# Nanobody swaps against a Myxococcia nucleotidyl transferase domain-containing protein

The target was a nucleotidyl transferase domain-containing protein from Myxococcia: MQALILCGGLSTRLGEITKEIPKVLLKIGQKTVLQHQVELLAEAGAKEIFLASGHLHDVLEAEVGDSLAGIPIRYVREHKRLGTGGAIKNAFAQMSDFPSFVLNGDILLDTSLRGMTEQLTPDMQGIILGVEVPDARSYGLLDLDGENHHIKQFIEKDPNYEGKGFINGGIYLFNESIQSLFPETDVFSIEYDVFQKADKLHAYPYSGAWIDIGTPERLAFAREHLVETVEKER

The starting nanobody, numbered sequentially along the chain, was: QVQLVESGGGLVQPGGRLRLSCAASGFTGAPLLMQWYRQSPGTERELVAAINIIVNRTDYGDSVKGRFTISRDNAKTTVYLEMNSLKPEDTATYYCSALTQFARYWGRGTQVTVSS

Folding the sequences together gives this model.
């Protein structure tokens, strides 16, 4: 199995130093976000992991090299911003083993990904981690149907929505057939330009611990509460 | 409705031991961090122990390292504080806390008194 981690355009600064680093290299506990993700993917059967990298590619490659947690690491370098869909399309041109996982590089969770591999069928375009949140107002909702959690539609965030719901958790397992939905353009969103049009996507429901450091608020939360203790002592 | 319910407090002699429990319920989405705090009258609430759920990492206040252990039971969403070699200065109300991405929640507390 091959897998892809989206690292492009993800950056942050540490302390009072102006040095910019990829968010995937932030330590949560003893390990970087990337180390946690590679270990999850290895446990789910990944044998080779691709990193979609952007303007911080040299920093990322210098810190990670060509192997992490015993898994070969390959880089798909982006010389312009491609969006999430463009990044996946660009990387999939170099990948040959489907189904494949795709992870946003700003997600952490405490669960095995094997459940997703066991639930995926050849007839599906893919399966998406569906995270249950107590207030879905700030997120796009998954409109789920049936016992196998078919996604009827991806509902854009609605400031007037009230209550809990399942949201896109940033982890996908795609069959090769998802590529038939990719637009011809180089730059596009996987959510808005692909998922909105898909008719054979399903959710893998998840109610456990999950964090997304992809927004300023959630990044600030992670830096305050979850970043490596040594950094807090400085 | 989120609830954190502490139990296991009581009166114990110096050198004794207690096990505190915190039963957590009513969450949509699990907490990222579970903690024990304590407070004596006239003092500020102090962090005793923490467990980071995502990375399964534990941290302790300096005054309790080596004597106290935080742990959890994933099946029951219960967090424990095992307290050994108790001292009179451990006398306090002990509070369970849960931190989610959205809010911090507190229990009502349980009293621990270490006295002859």
């Amino acid at each position: 199995m091959q897998a892809l981690i989206l690292c492009g355009g993800l950056s942050t600064r540490l302390g009072e130093i102006t040095k910019e680093i990829p968010k995937v290299l932030l330590k949560i506990g003893q390990k970087t976000v990337l180390q946690h993700q590679v270990e999850l993917l290895a446990e789910a059967g990944a044998k080779e992991i691709f990193l979609a990298s952007g303007h911080l590619h040299d920093v990322l490659e210098a810190e990670v090299g060509d192997s992490l947690a015993g898994i070969p690491i390959r880089y798909v370098r982006e010389h312009k911003r491609l969006g999430t869909g463009g990044a996946i399309k660009n990387a999939f041109a170099q990948m040959s083993d489907f189904p494949s996982f795709v992870l946003n590089g700003d997600i952490l969770l405490d669960t095995s990904l094997r459940g997703m591999t066991e639930q995926l069928t050849p007839d599906m375009q893919g399966i998406i981690l569906g995270v249950e949140v107590p207030d879905a107002r700030s997120y796009g909702l998954l409109d789920l149907d049936g016992e196998n959690h078919h996604i009827k539609q991806f509902i854009e965030k609605d400031p007037n929505y009230e209550g809990k719901g399942f949201i896109n958790g940033g982890i996908y397992l795609f069959n090769e057939s998802i590529q038939s939905l990719f637009p011809e353009t180089d730059v596009f969103s996987i959510e808005y330009d692909v998922f909105q049009k898909a008719d054979k996507l399903h959710a893998y429901p998840y109610s456990g611990a999950w964090i997304d450091i992809g927004t300023p608020e959630r990044l600030a939360f992670a830096r305050e509460h979850l970043v490596e203790t040594v950094e807090k002592e400085r | 409705q989120v609830q954190l319910v502490e139990s296991g407090g009581g009166l114990v002699q110096p050198g004794g031991r207690l096990r505190l429990s915190c039963a957590a319920s009513g969450f949509t989405g699990a907490p990222l961090l579970m903690q024990w705090y304590r407070q004596s009258p006239g003092t500020e609430r102090e962090l005793v122990a923490a467990i980071n759920i995502i990375v399964n990492r534990t941290d302790y206040g300096d005054s309790v390292k080596g004597r106290f252990t935080i742990s959890r039971d994933n099946a029951k969403t219960t967090v424990y504080l095992e307290m050994n070699s108790l001292k009179p200065e451990d006398t306090a109300t002990y509070y369970c806390s849960a931190l989610t991405q959205f809010a911090r929640y507190w229990g009502r507390g349980t009293q621990v008194t270490v006295s002859s």

All structures and binding outcomes here were computed, not measured.

## A30G and F102E

In the binder's CDR1, Ala30 made a backbone hydrogen bond with target Ser207 and touched Gly208. In CDR3, Phe102 rested against target Val133, Pro134 and Tyr139.

The two swaps were expected to help, and this candidate became the current lead. Gly30 formed backbone hydrogen bonds with both Ser207 and Gly208, while Glu102 touched only Pro134. Removing the methyl at 30 probably let the two backbones fit together better.

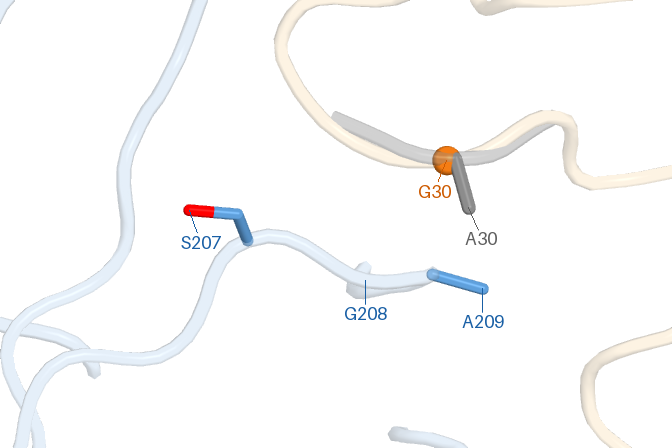
A30G beside target Ser207, Gly208 and Ala209, with the old side chain gray, the new one orange and the target blue. Each close-up shows one of several predicted models, with close polar atoms joined by dashes; the text goes by what most predictions agree on, which may be fewer bonds.

## G29P and N52I

Binder Gly29 in CDR1 grazed target Glu132, Ser207 and Gly208. Asn52 in CDR2 touched target Leu226 and hydrogen-bonded to its backbone.

This pair was also expected to help and was carried forward. Pro29 met target Val133, and Ile52 kept the Leu226 contact without the hydrogen bond. Proline may have stiffened the loop usefully, while isoleucine plausibly suited its nonpolar neighbor.

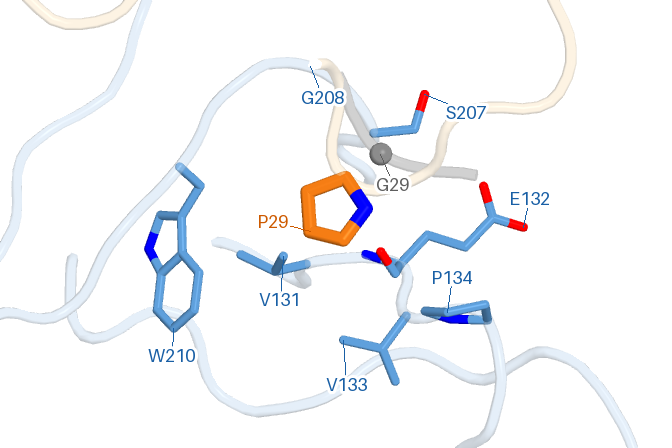
G29P near target Glu132, Val133 and Pro134.

## P29M and R57S

The binder's Pro29 lay against target Val133, and Arg57 in CDR2 against target Gln30.

The predicted effect was neutral, so the current lead stayed. Met29 reached target Val133, Pro134 and Trp210, while Ser57 only brushed target Gly29 and Gln30. A gain may have offset a loss, or neither swap mattered much.

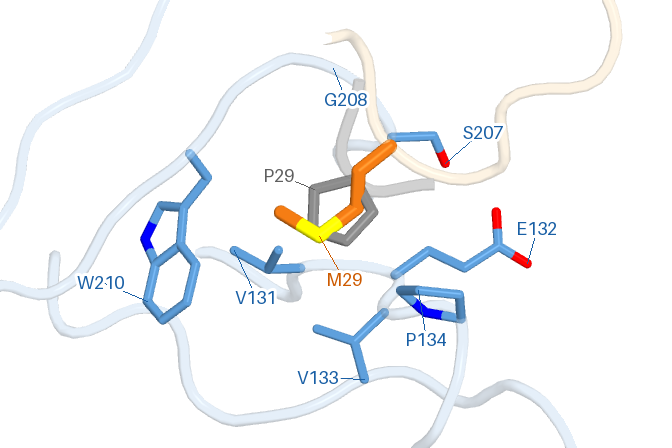
P29M among target Val133, Pro134 and Trp210.

## I54L and V55Y

In the binder's CDR2, Ile54 nestled among target Leu108, Leu109, Ala209, Trp210 and Leu226, while Val55 touched target Ile28 and His36.

Together the swaps were expected to hurt, and they were dropped. Leu54 lost Trp210 and Leu226, and the larger Tyr55 found no new partners. This hydrophobic patch may have preferred isoleucine's branching, though tyrosine's bulk could also have been responsible.

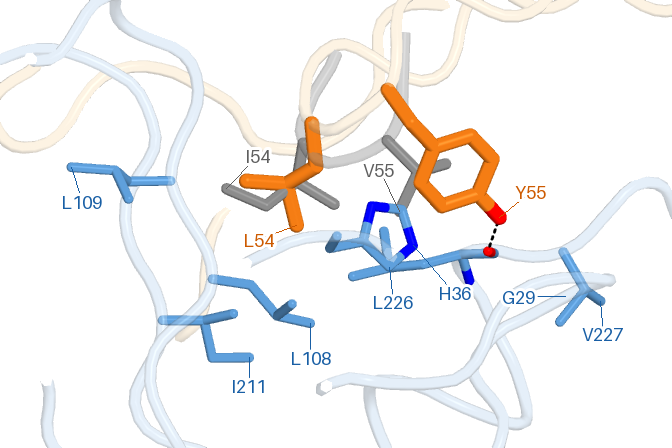
I54L and V55Y near target His36, Leu108, Leu109 and Leu226.

## G30D and L99I

Binder Gly30 paired with the backbone of target Ser207 and Gly208. Leu99 in CDR3 leaned on target Phe221 and His225.

These changes were expected to hurt badly and were not kept. Asp30 lost the Gly208 hydrogen bond, and Ile99 scarcely reached either ring. A side chain at 30 probably crowded the backbone pairing, and branching nearer the backbone may have shortened the reach of 99.

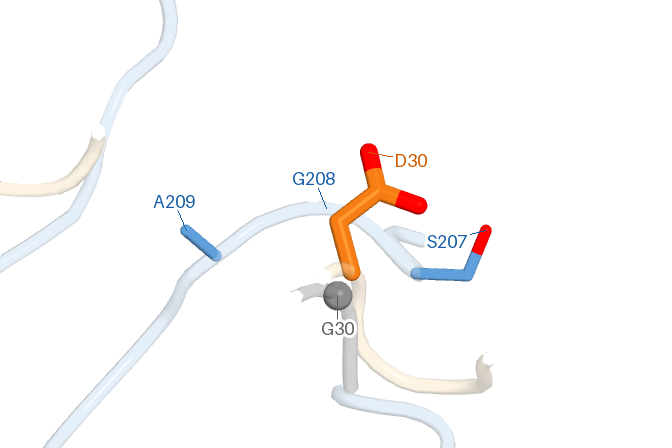
G30D beside target Ser207, Gly208 and Ala209.

## I53T and V55I

Within CDR2, binder Ile53 contacted target Asp110, and Val55 contacted target Ile28 and His36.

Expected to help, these swaps joined the current lead. Thr53 stayed against Asp110, Ile55 touched only His36, and nearby binder Ile52 gained target Val227 and Glu228. Polar threonine was plausibly a better neighbor for a carboxylate, and the loop may have settled more snugly.

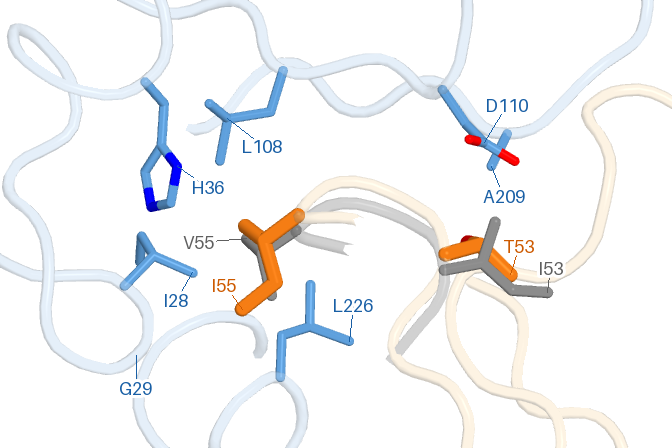
I53T and V55I near target Ile28, His36 and Asp110.

## G30S and I55Y

The binder's Gly30 held its two backbone hydrogen bonds, and Ile55 sat against target His36.

The combination was expected to hurt substantially, leaving the current lead in place. Ser30 kept both bonds and added another to target Ser207. Tyr55 hydrogen-bonded to the backbone of target Ile28 and touched Lys31 and His36. However, binder Ile52, Thr53 and Ile54 lost target Glu228, Asp110 and Ala209, respectively, suggesting that accommodating the larger residues disturbed CDR2.

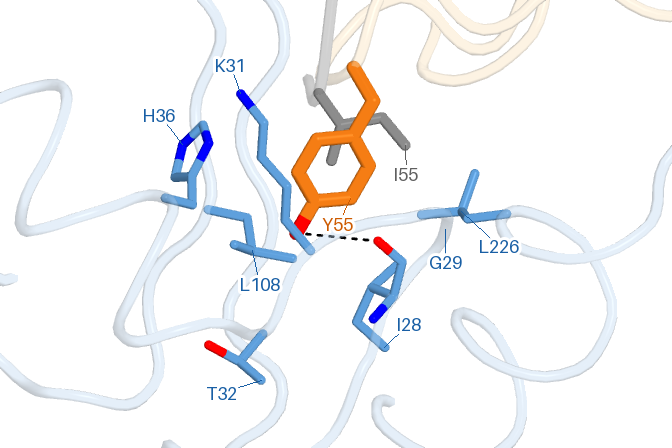
I55Y near target Ile28, Lys31 and His36.

## L33V and I52N

Binder Leu33 in CDR1 skimmed target His225 and Leu226, while Ile52 lay along target Leu226, Val227 and Glu228.

This candidate's swaps were expected to hurt and were set aside. Val33 picked up target Thr229, but Asn52 retained only Leu226, without its earlier hydrogen bond. Reduced packing along that target loop was a likely cost.

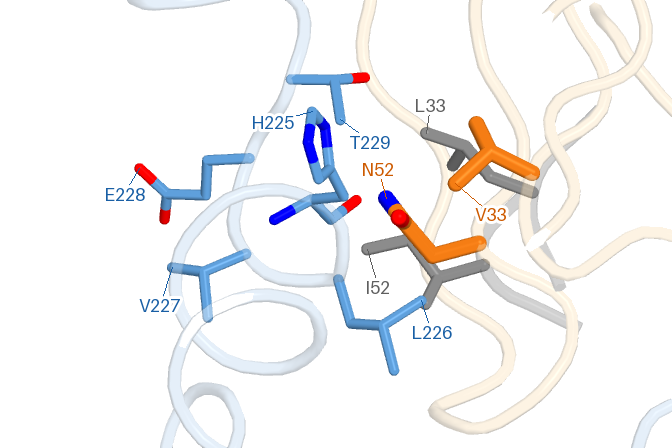
L33V and I52N along target His225 to Thr229.

## T28L and L32E

In CDR1, binder Thr28 touched target Glu132, and Leu32 tucked against target Ile211, Phe221 and Leu226.

The pair was expected to hurt a great deal and was discarded. Leu28 added target Pro134, Lys164 and Ser207, but Glu32 lost Ile211, and binder Gly30 lost its bond to target Gly208. Placing a carboxylate in a hydrophobic cluster probably cost more than any added contact repaid.

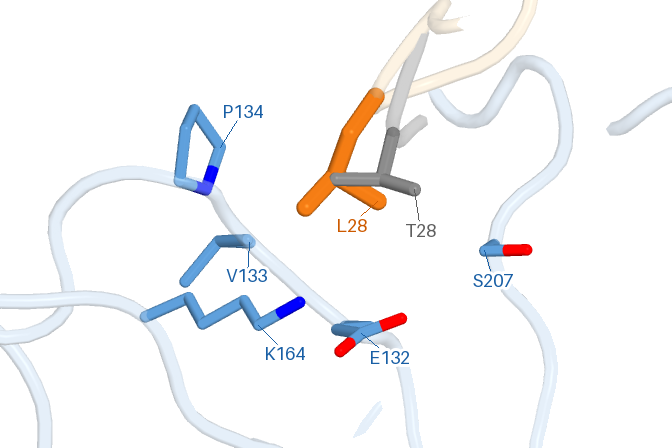
T28L near target Glu132, Pro134, Lys164 and Ser207.

## L33K and Q101D

The binder's Leu33 had only glancing contact with target His225 and Leu226. Gln101 in CDR3 rested on target Ile211.

The current lead stayed, since these swaps were expected to hurt. Lys33 hydrogen-bonded to the His225 backbone, and Asp101 traded Ile211 for target Phe221 and a salt bridge with target Arg218. The new polar interactions may not have repaid the cost of stripping water from two charges.

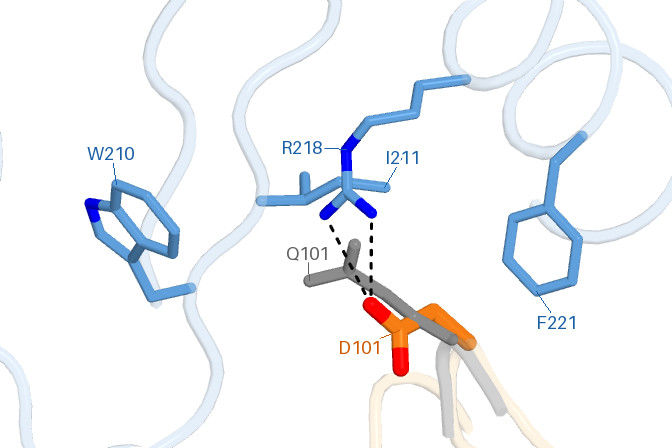
Q101D near target Ile211, Arg218 and Phe221.

## G30M and Q35H

Binder Gly30 bonded to target Ser207 and Gly208, whereas Gln35, also in CDR1, had no consistent target partner.

Making both swaps was expected to hurt severely, so neither was kept. Met30 lost the Gly208 bond, and His35 found no steady contact. Binder Leu32 slipped off target Leu226, and Ile52 off target Val227 and Glu228. Crowding at 30 again seemed likely, though an indirect effect of His35 remained possible.

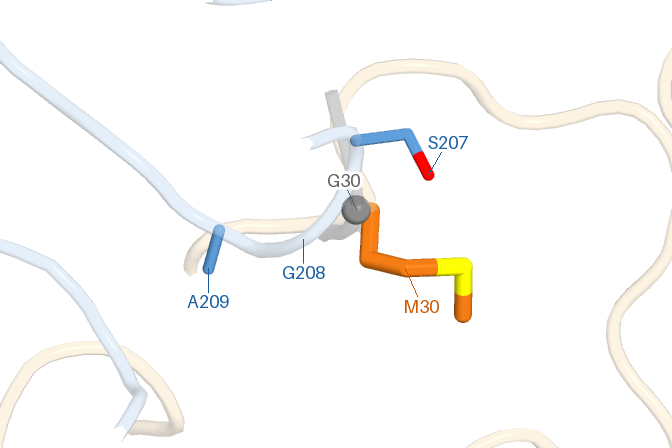
G30M beside target Ser207, Gly208 and Ala209.

## P29L and I54R

The binder's Pro29 touched target Val133, and Ile54 occupied the patch formed by target Leu108, Leu109, Ala209 and Leu226.

These swaps were expected to hurt greatly and were dropped. The nanobody was modelled in a different pose, with Leu29 grazing target Lys27 and Arg54 touching target Ala62 and forming a salt bridge with Glu63. The original nonpolar patch probably could not accommodate a long, charged side chain.

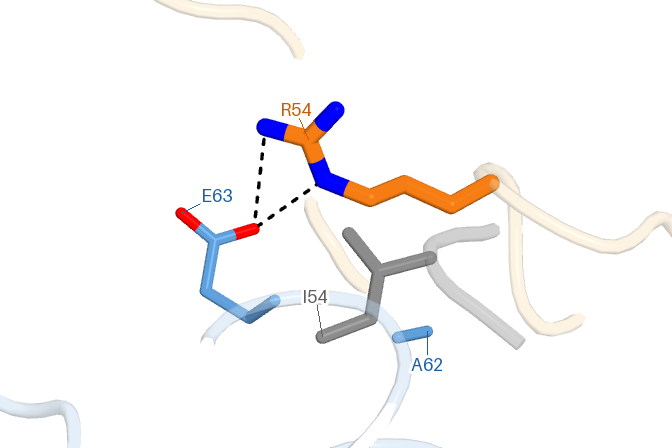
I54R near target Ala62 and Glu63, with the old binder laid onto the new pose.

## P29A and Q35S

Binder Pro29 sat against target Val133, while Gln35 made no lasting target contact.

The changes were expected to hurt, so the current lead held. Ala29 lost Val133 and only brushed the surrounding surface, and Ser35 gained no partner. Target Glu228 also lost its contact with binder Ile52 and its salt bridge with binder Arg57. Losing proline's packing may have shifted the binder.

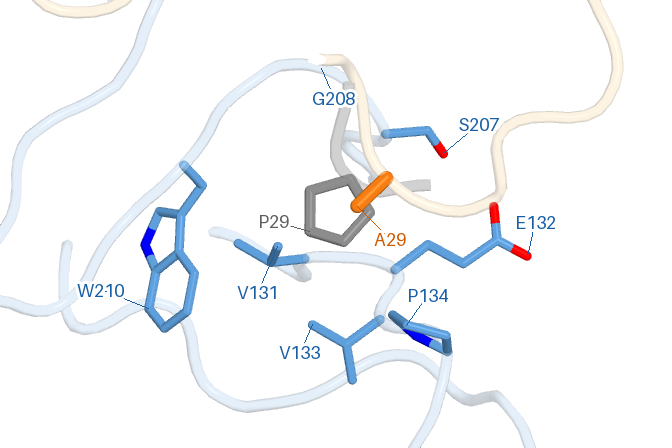
P29A near target Glu132, Val133 and Pro134.

## T28P and G30A

The binder's Thr28 contacted target Glu132, and Gly30 paired with target Ser207 and Gly208.

This pair was expected to hurt badly and was not adopted. Pro28 kept Glu132, but Ala30 lost the Gly208 bond and binder Pro29 came off target Val133. Even a methyl at 30 may have been too much, although consecutive prolines could also have distorted the loop.

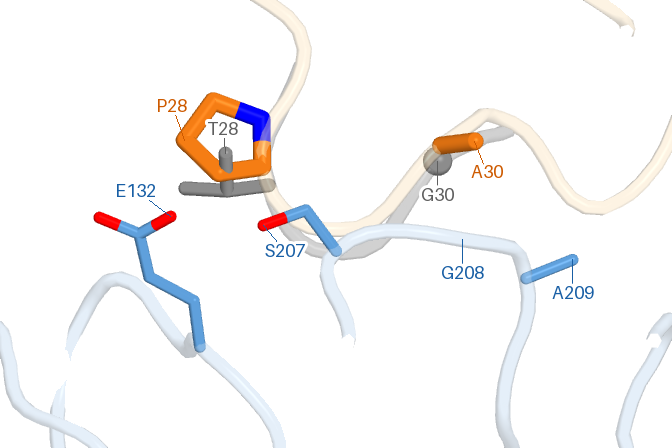
T28P and G30A near target Glu132, Ser207 and Gly208.

## The design with G29P, A30G, N52I, I53T, V55I and F102E

The best design carried these six swaps, which together were expected to help greatly relative to the start, and its modelled interface was confident.

Its sequence was: QVQLVESGGGLVQPGGRLRLSCAASGFTPGPLLMQWYRQSPGTERELVAAIITIINRTDYGDSVKGRFTISRDNAKTTVYLEMNSLKPEDTATYYCSALTQEARYWGRGTQVTVSS

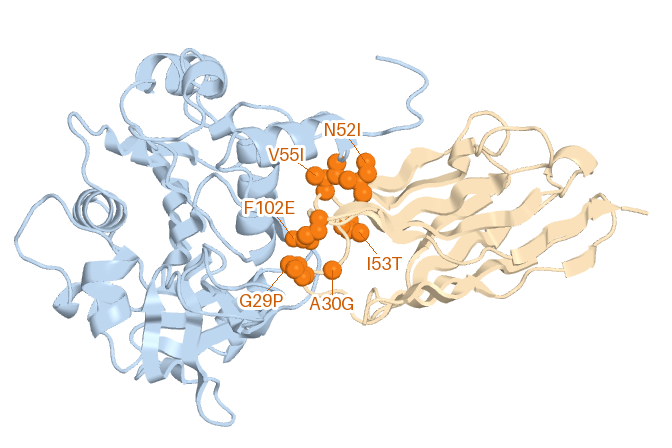
The whole final complex, with the target pale blue, the binder pale orange and side chains that differ from the start as orange spheres.

## What the predictions favored

Swaps always came in pairs, so preferences at single positions remained inferences.

The clearest was glycine at binder position 30, paired with the backbone of target Ser207 and Gly208. Every candidate that replaced it fared far worse, even when both hydrogen bonds survived. At binder position 29, the predictions favored a residue that reached target Val133, as proline and methionine did.

They also favored aliphatic side chains across the hydrophobic surface: binder Leu32 and Leu99 around target Phe221, Ile52 along target Leu226 to Glu228, Ile54 against target Leu108 and Leu109, and Ile55 against target His36. Polar partners suited the acidic spots, with binder Thr53 and framework residues Arg72 and Lys76 meeting target Asp110, and binder Arg57 meeting target Glu228. The framework contacts were never varied.

The predictions argued against charge at binder positions 32 and 54, tyrosine at 55, and gaining local contacts at the expense of packing elsewhere.